The surface our binder covers is a patch of histidine-rich loop and neighbouring strands on a cupin domain from Propionibacteriales.

Here is the target: MSEPVRVIREVELVASDPTSGMLRKKAFELPILWAGKVETQPGAISGWHHHDRNETSLYVVSGILRLEFDGGDGYLDAVAGDFIHVPAFTIHRESNPGDEPSVAVIAGPAAASPPSTSRTFPADQGPRRRV

And here is the starting minibinder, 70 residues long: MELENYTEYEHKGRRFFLDEDRNILLLREGAEYFVVFYENGRFVLDDGTELAELRDAMEYAAENIKAAYI

A model of the two together, with the target as the first chain:
Amino acid sequence: MSEPVRVIREVELVASDPTSGMLRKKAFELPILWAGKVETQPGAISGWHHHDRNETSLYVVSGILRLEFDGGDGYLDAVAGDFIHVPAFTIHRESNPGDEPSVAVIAGPAAASPPSTSRTFPADQGPRRRV
Amino acid sequence: MELENYTEYEHKGRRFFLDEDRNILLLREGAEYFVVFYENGRFVLDDGTELAELRDAMEYAAENIKAAYI
């Protein structure tokens, strides 16, 4: 039995907890795909992070979104009409260097788990290794 | 890049991974990884501040992971 086609209205978007100048809203989160919208205020900067095996796509609707990534020098700016691809395991951060909000659509795979590499070294006791 | 050589820590119910070959501390939440760079025996924060103690870096990561990712 197939699922119906859906239109997700803007008023139905689900906000995540807001953080310093970044408002994130999800349209849907399916087993293999999620999509949403992010608004980044002028001067906001994310932390360094990666999404494991989950690659992400962004499309900039308005404003400027700046990407810095490990293994590259400097930064890349995306503006309205541009697409961004963030490859798997790529450490990156995003920011808005402009004077107006940056609005982007974002989509990516959902639910991918990292490979299990949970070997611990022969660690002995200490609050710093186990708590 | 996949985690191949790391020490895993648990701190206040969160899982951290120290990869000394790549000089990073990772906080994992689901499929999201917050990164703190580690240079010359010190953890380098996003504003350039350096922390000497792993526990302090782990607390920083836990406080800031919500700001990290899109």

Every structure and outcome we discuss is computed, with nothing measured at the bench. At the outset, the binder's fourth strand pairs with the target's Trp48 and His50, and its C-terminal Ile70 rests against the target's Val38, Leu58 and Ile106. We change only the binder, and compare each mutant with the best design so far, our baseline.

## Mutant 1

From what the model says, Glu32Asn with Ile70Arg likely diminishes binding. The binder no longer has a reliable placement. Glu32 hydrogen-bonds to the target's His51 in the baseline, while Ile70 sits among greasy side chains. Arginine's charge may suit that pocket poorly, but we cannot separate the two changes.

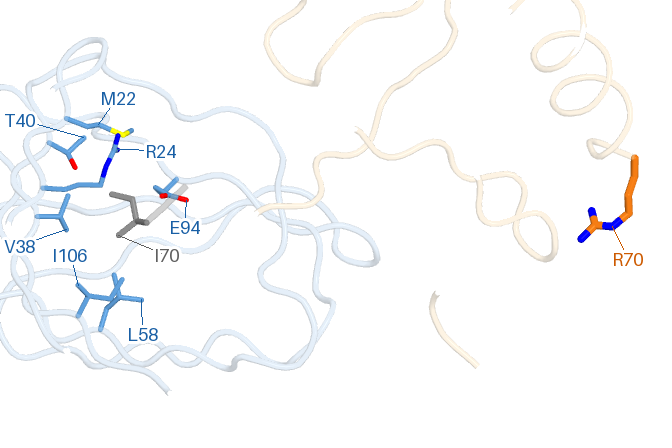
Ile70Arg, overlaid on the earlier pose near the target's Val38, Leu58 and Ile106, with the old side chain gray, the new one orange and target residues blue. In every panel, a dashed line is a polar contact in that particular model; only those that persist from model to model count as bonds in the text.

## Mutant 2

The predicted effect of Ala31Ile and Val35Trp on affinity is strongly detrimental. No convincing pose emerges. Ala31 only grazes the target, but Val35 pairs backbones with the target's Trp48 and leans on His49 and Ile91. Tryptophan may be too large for that spot.

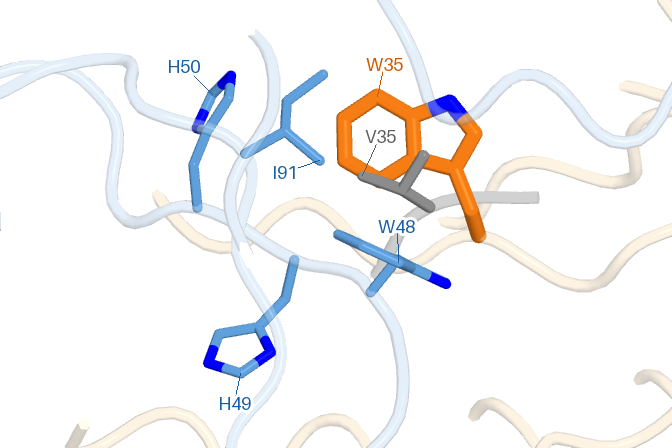
Val35Trp beside the target's Trp48, His49 and Ile91.

## Mutant 3

Glu32Asp and Tyr69Ala likely give us a better binder than the baseline. The shorter acid keeps its hydrogen bond to the target's His51. Where Tyr69 hardly made contact, Ala69 forms a backbone hydrogen bond to the target's Glu94. As the pose adjusts, the binder's Phe34 meets the target's His49, and its Lys66 reaches Ile45 and Ser46. Perhaps removing the ring lets the tail settle, though either change could be responsible. We carry both forward.

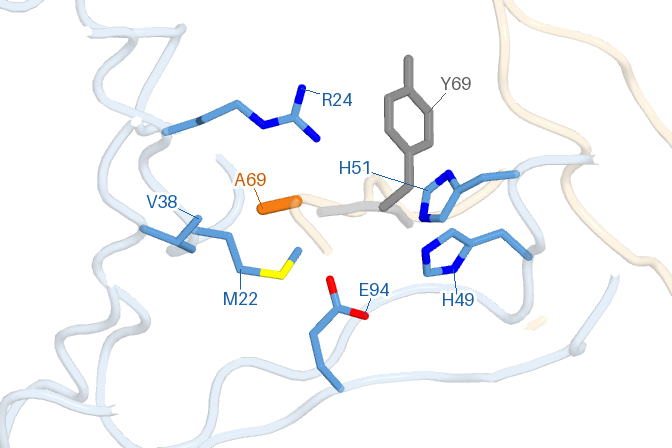
Tyr69Ala near the target's Met22, Arg24 and Glu94.

## Mutant 4

For Met1Phe with Glu39Leu, the computed outcome is a large loss of target engagement. The model cannot place this mutant with confidence. In the baseline, Met1 lies against the target's Phe89 and Glu39 has no stable partner, which does little to explain so large a drop.

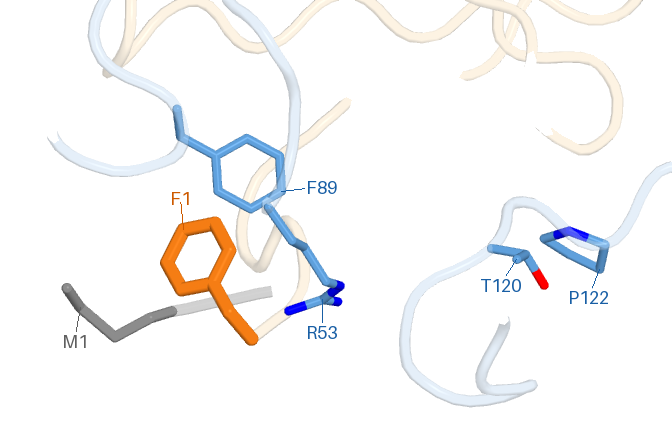
Met1Phe near the target's Arg53 and Phe89.

## Mutant 5

Relative to the baseline, Arg22Lys with Asp32Phe lowers predicted affinity. Binder position 22, in a loop, makes no lasting contact either way. Phe32 lies against the target's His49 and His51, but a phenyl ring cannot supply aspartate's hydrogen bond. The binder moves, gaining backbone bonds to the target's Asp52 and Arg24 while losing the Phe34 and Lys66 contacts it had acquired.

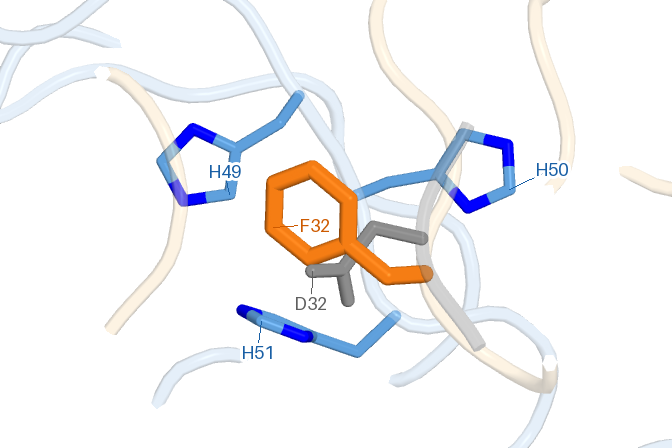
Asp32Phe beside the target's His49, His50 and His51.

## Mutant 6

The model says Lys66Leu with Ala67Pro likely enhances binding. Leu66 gives up lysine's contacts with the target's Ile45, including a hydrogen bond, but stays against Ser46. In the adjusted pose, Pro67 keeps alanine's backbone bond with the target's Gly47 and adds contact with Ser20. Proline restricts the backbone, so it may hold this tail in a useful shape, though we cannot divide the credit. Both changes join the baseline.

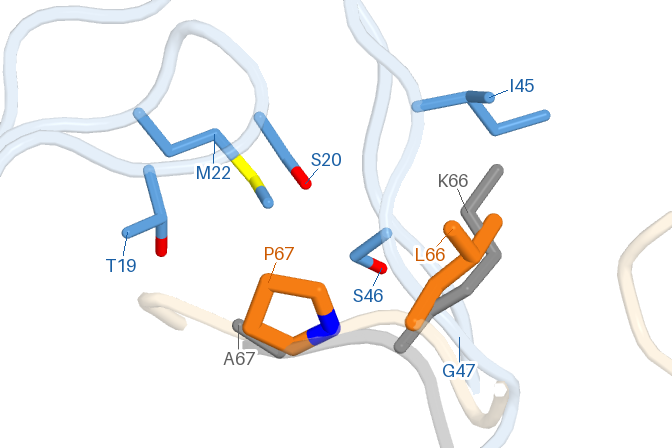
Ala67Pro and Lys66Leu near the target's Ser20, Ile45, Ser46 and Gly47.

## Mutant 7

The expected effect of Glu8Arg and Phe37Leu on affinity is very unfavorable. Binder position 8, in the first strand, has no steady partner before or after. Phe37 rests on the target's Trp48 and Asp70, and leucine holds neither as the pose moves. The ring's reach may matter, although the charge reversal could also contribute.

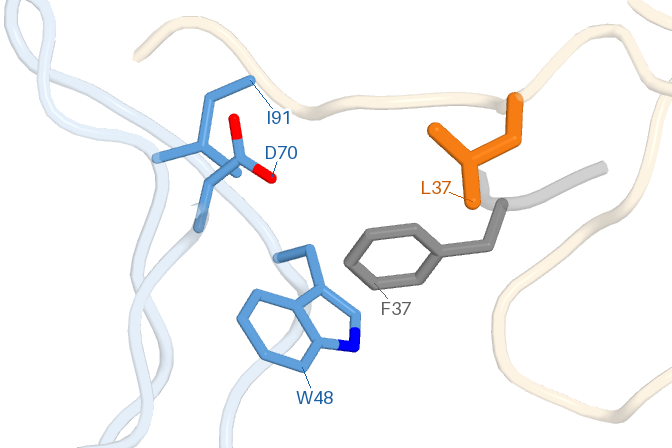
Phe37Leu beside the target's Trp48, Asp70 and Ile91.

## Mutant 8

With Val35Ala and Leu66Arg, we likely have a far poorer binder than the baseline. Its placement is uncertain. Alanine removes the branches with which Val35 meets the target's Trp48 and Ile91, and arginine puts a charge beside the target's Ser46. Both larger and smaller residues at 35 have now fared badly, hinting at a snug fit, though neither came alone.

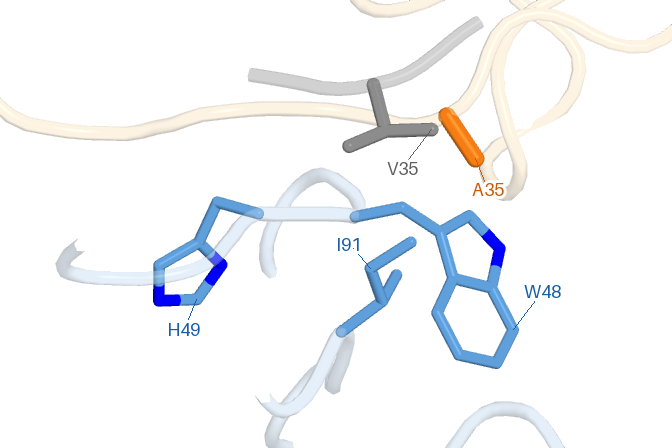
Val35Ala, overlaid on the earlier pose by the target's Trp48, His49 and Ile91.

## Mutant 9

Tyr9Asp with Ile70Trp brings a large predicted loss of engagement. Position 9 goes from no stable contact to brushing the target's Phe121. By now, Ile70 also touches the target's Leu65, and its backbone bonds to His49, His51, His92 and Glu94. Trp70 loses those bonds and lies instead toward the target's Arg24, Trp34 and Lys37, while the binder's Pro67 lets go of Gly47. The large ring apparently cannot take isoleucine's seat.

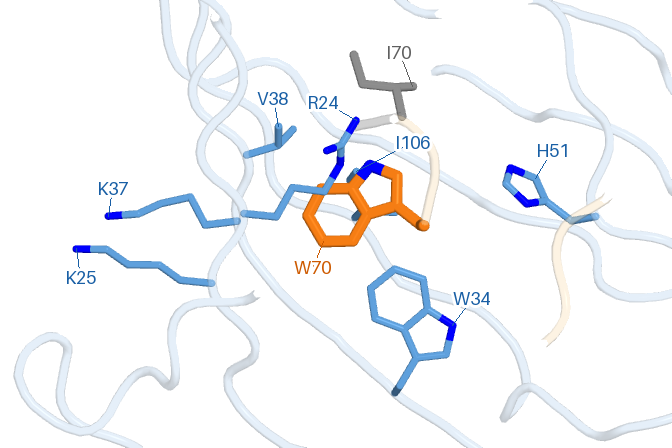
Ile70Trp, with the old binder overlaid on the new pose, near the target's Arg24, Trp34, Val38 and Ile106.

## Mutant 10

Against the baseline, Phe34Tyr with Ala69Val sharply lowers computed affinity. Tyr34 sits on the target's His49 just as phenylalanine does. Val69 extends alanine's contact with the target's Met22 to Leu23, Arg24 and Val38, but the pose shifts and its backbone bond to Glu94 disappears. The branched side chain may push the tail out of position.

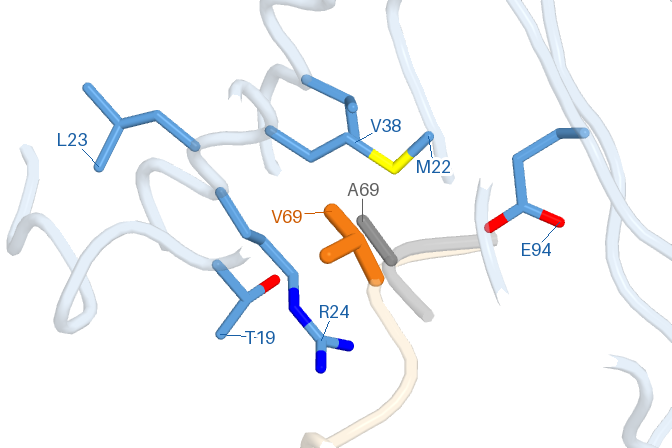
Ala69Val among the target's Met22, Leu23, Arg24, Val38 and Glu94.

## Mutant 11

According to the model, Asp32Phe with Ala69Tyr likely weakens binding. Phe32 again trades the hydrogen bond to the target's His51 for packing. Tyr69 keeps the bond to the target's Glu94 and adds others to Asp17 and Thr19, while the binder's Pro67 slips off Ser20. Both mutants carrying Phe32 fall behind, which suggests a preference for a polar partner beside His51.

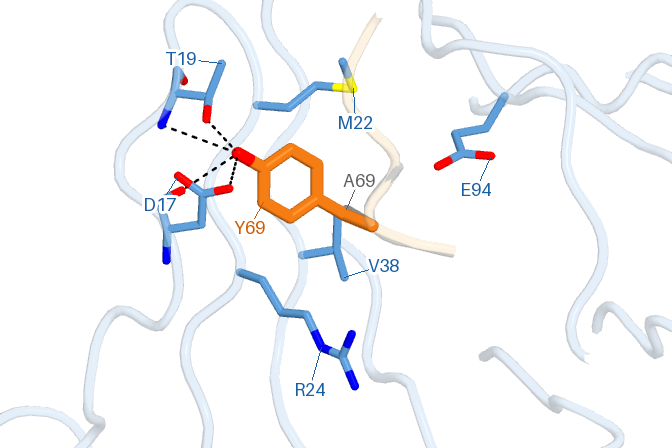
Ala69Tyr near the target's Asp17, Thr19, Met22 and Arg24.

## Mutant 12

From Phe34Trp and Ile70Met, essentially no effect on affinity is expected. Trp34 stays on the target's His49 and adds Gly47. Met70 keeps the target's Leu58 and Leu65 and most of the backbone bonds, but loses Val38, Ile106 and the bond to His49. The binder's Leu66 gains a backbone bond with Gly47. Flexible methionine may be tolerated, or gains may offset losses. We keep the baseline.

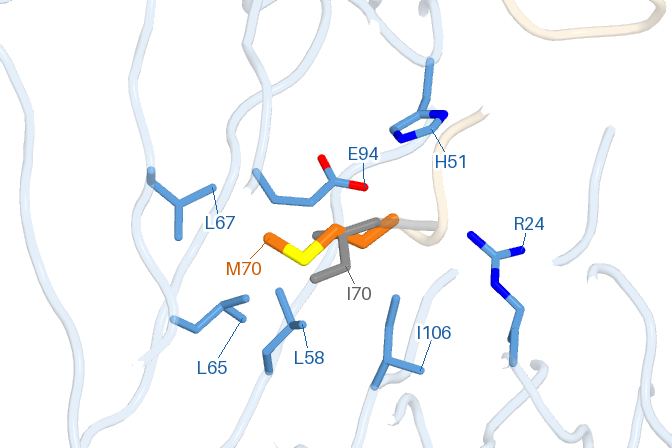
Ile70Met among the target's Leu58, Leu65, Glu94 and Ile106.

## Mutant 13

Thr7Ala and Leu66His likely make a much poorer binder than the baseline. In the first strand, Thr7 skims the target's Pro127 and Arg129, whereas Ala7 settles on Phe121. His66 loses leucine's contact with the target's Ser46, and neighbouring Pro67 releases Ser20 and Gly47. The loosened tail is a plausible cause.

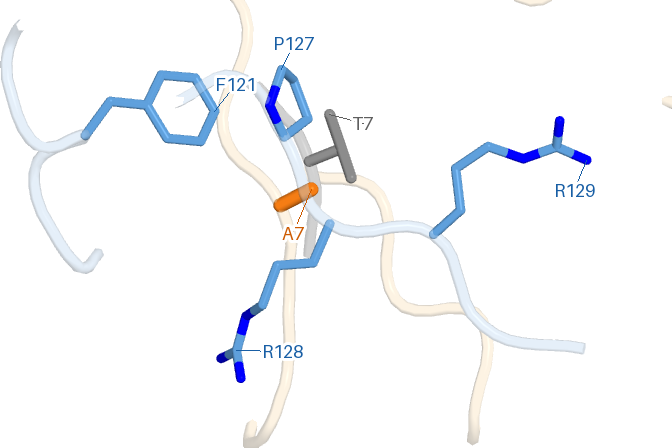
Thr7Ala near the target's Phe121, Pro127 and Arg129.

## Mutant 14

The modelled outcome of Glu8Arg with Ile24Met is a severe loss of engagement. We get no dependable pose. Glu8 has no lasting contact in the baseline, and Ile24, in the third strand, only brushes the target's Ile91, so the contacts offer little explanation. Since Glu8Arg also appears in mutant 7, we should be wary of blaming Phe37Leu alone there.

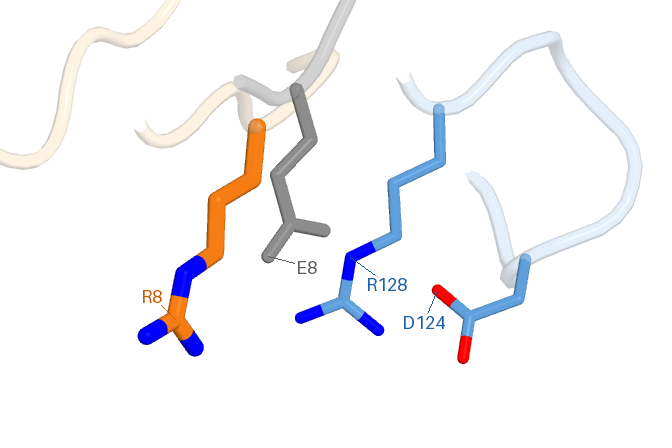
Glu8Arg, overlaid on the earlier pose near the target's Asp124 and Arg128.

## Mutant 15

Compared with the baseline, Tyr33His with Ile70Val greatly reduces predicted affinity. His33 preserves tyrosine's backbone pairing with the target's His50 and its packing on His50 and Asp52. Val70 keeps the backbone bonds but no longer reaches the target's Val38 or Leu65. An underfilled pocket could be the cost, though the smaller, more polar ring at 33 may matter too.

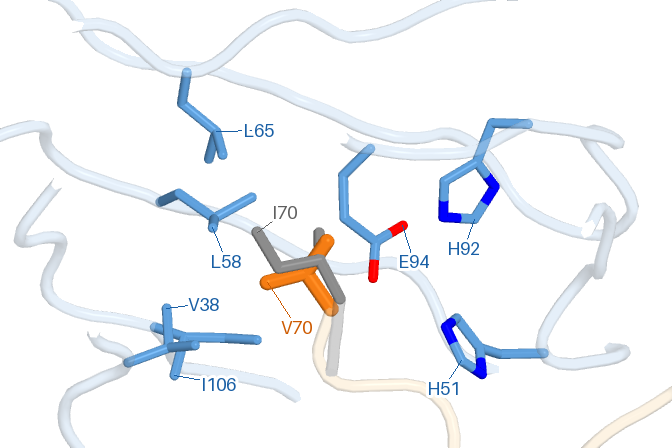
Ile70Val among the target's Val38, Leu58, Leu65 and Ile106.

## Mutant 16

The model tells us that Glu8Lys with Ala69Asp likely diminishes binding a great deal. Lys8 gains backbone bonds with the target's Arg119 and Phe121, and Asp69 forms a salt bridge with Arg24. But as the pose shifts, the binder's tail loses its hold on the target's Ser20, Met22, Ser46 and Gly47, along with position 69's bond to Glu94. The new contacts seem a poor exchange.

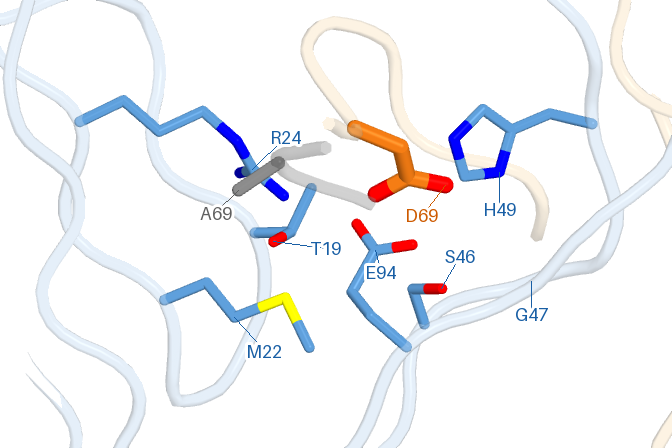
Ala69Asp near the target's Met22, Arg24 and Glu94.

## Mutant 17

For Tyr9Phe with Arg55Ile, the computed effect on affinity is heavily detrimental. The binder finds no trustworthy position. Neither Tyr9 in the first strand nor Arg55 in the helix steadily touches the target in the baseline, so contacts do not explain this result.

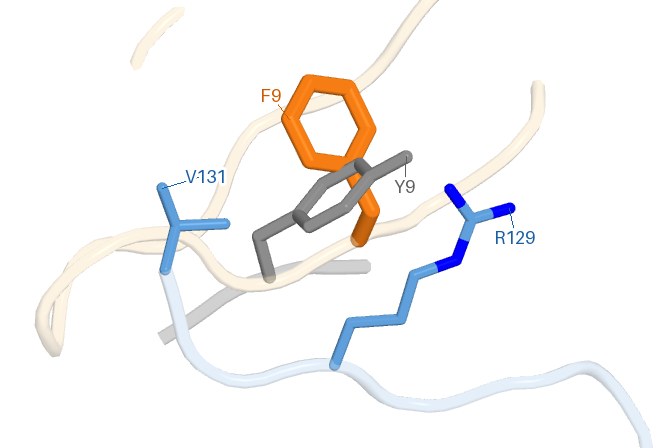
Tyr9Phe, overlaid on the earlier pose near the target's Arg129 and Val131.

## What this target wants

Our best design is mutant 6, carrying Glu32Asp, Lys66Leu, Ala67Pro and Tyr69Ala. Its interface is confidently modelled, and it is predicted to bind far better than the start.

Here is its sequence: MELENYTEYEHKGRRFFLDEDRNILLLREGADYFVVFYENGRFVLDDGTELAELRDAMEYAAENILPAAI

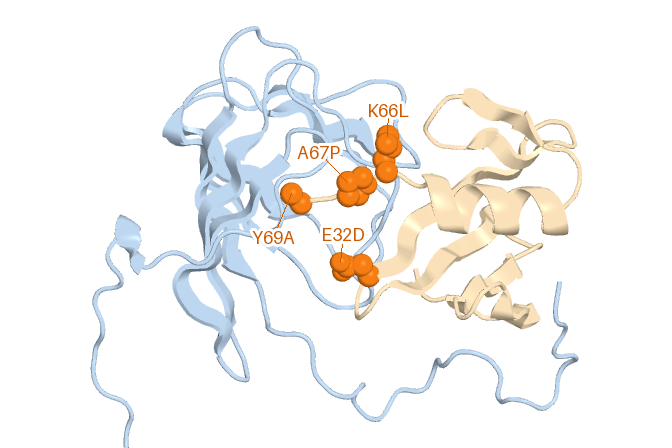
The final complex, with the target pale blue, the binder pale orange and side chains that differ from the start as orange spheres.

The predictions favor two anchors, though paired changes make each preference an inference. The first is the binder's fourth strand, paired through Tyr33 and Val35 with the target's His50 and Trp48. Keep a short acid at 32 for the target's His51, aromatic rings at 33, 34 and 37, and a compact, branched side chain at 35.

The second is the binder's tail. Here the predictions favor leucine at 66 against the target's Ser46, proline at 67 by Ser20 and Gly47, and a small alanine at 69 with its backbone bonded to Glu94. Position 70 suits a medium-sized hydrophobic residue, isoleucine or perhaps methionine, that fills the pocket while its backbone meets the target's histidines and Glu94.

They argue against phenylalanine at 32, resizing Val35, arginine or histidine at 66, anything larger than alanine at 69, and arginine, tryptophan or valine at 70. Be cautious, too, with a positive charge at 8, and with new contacts that come at the expense of the tail's grip.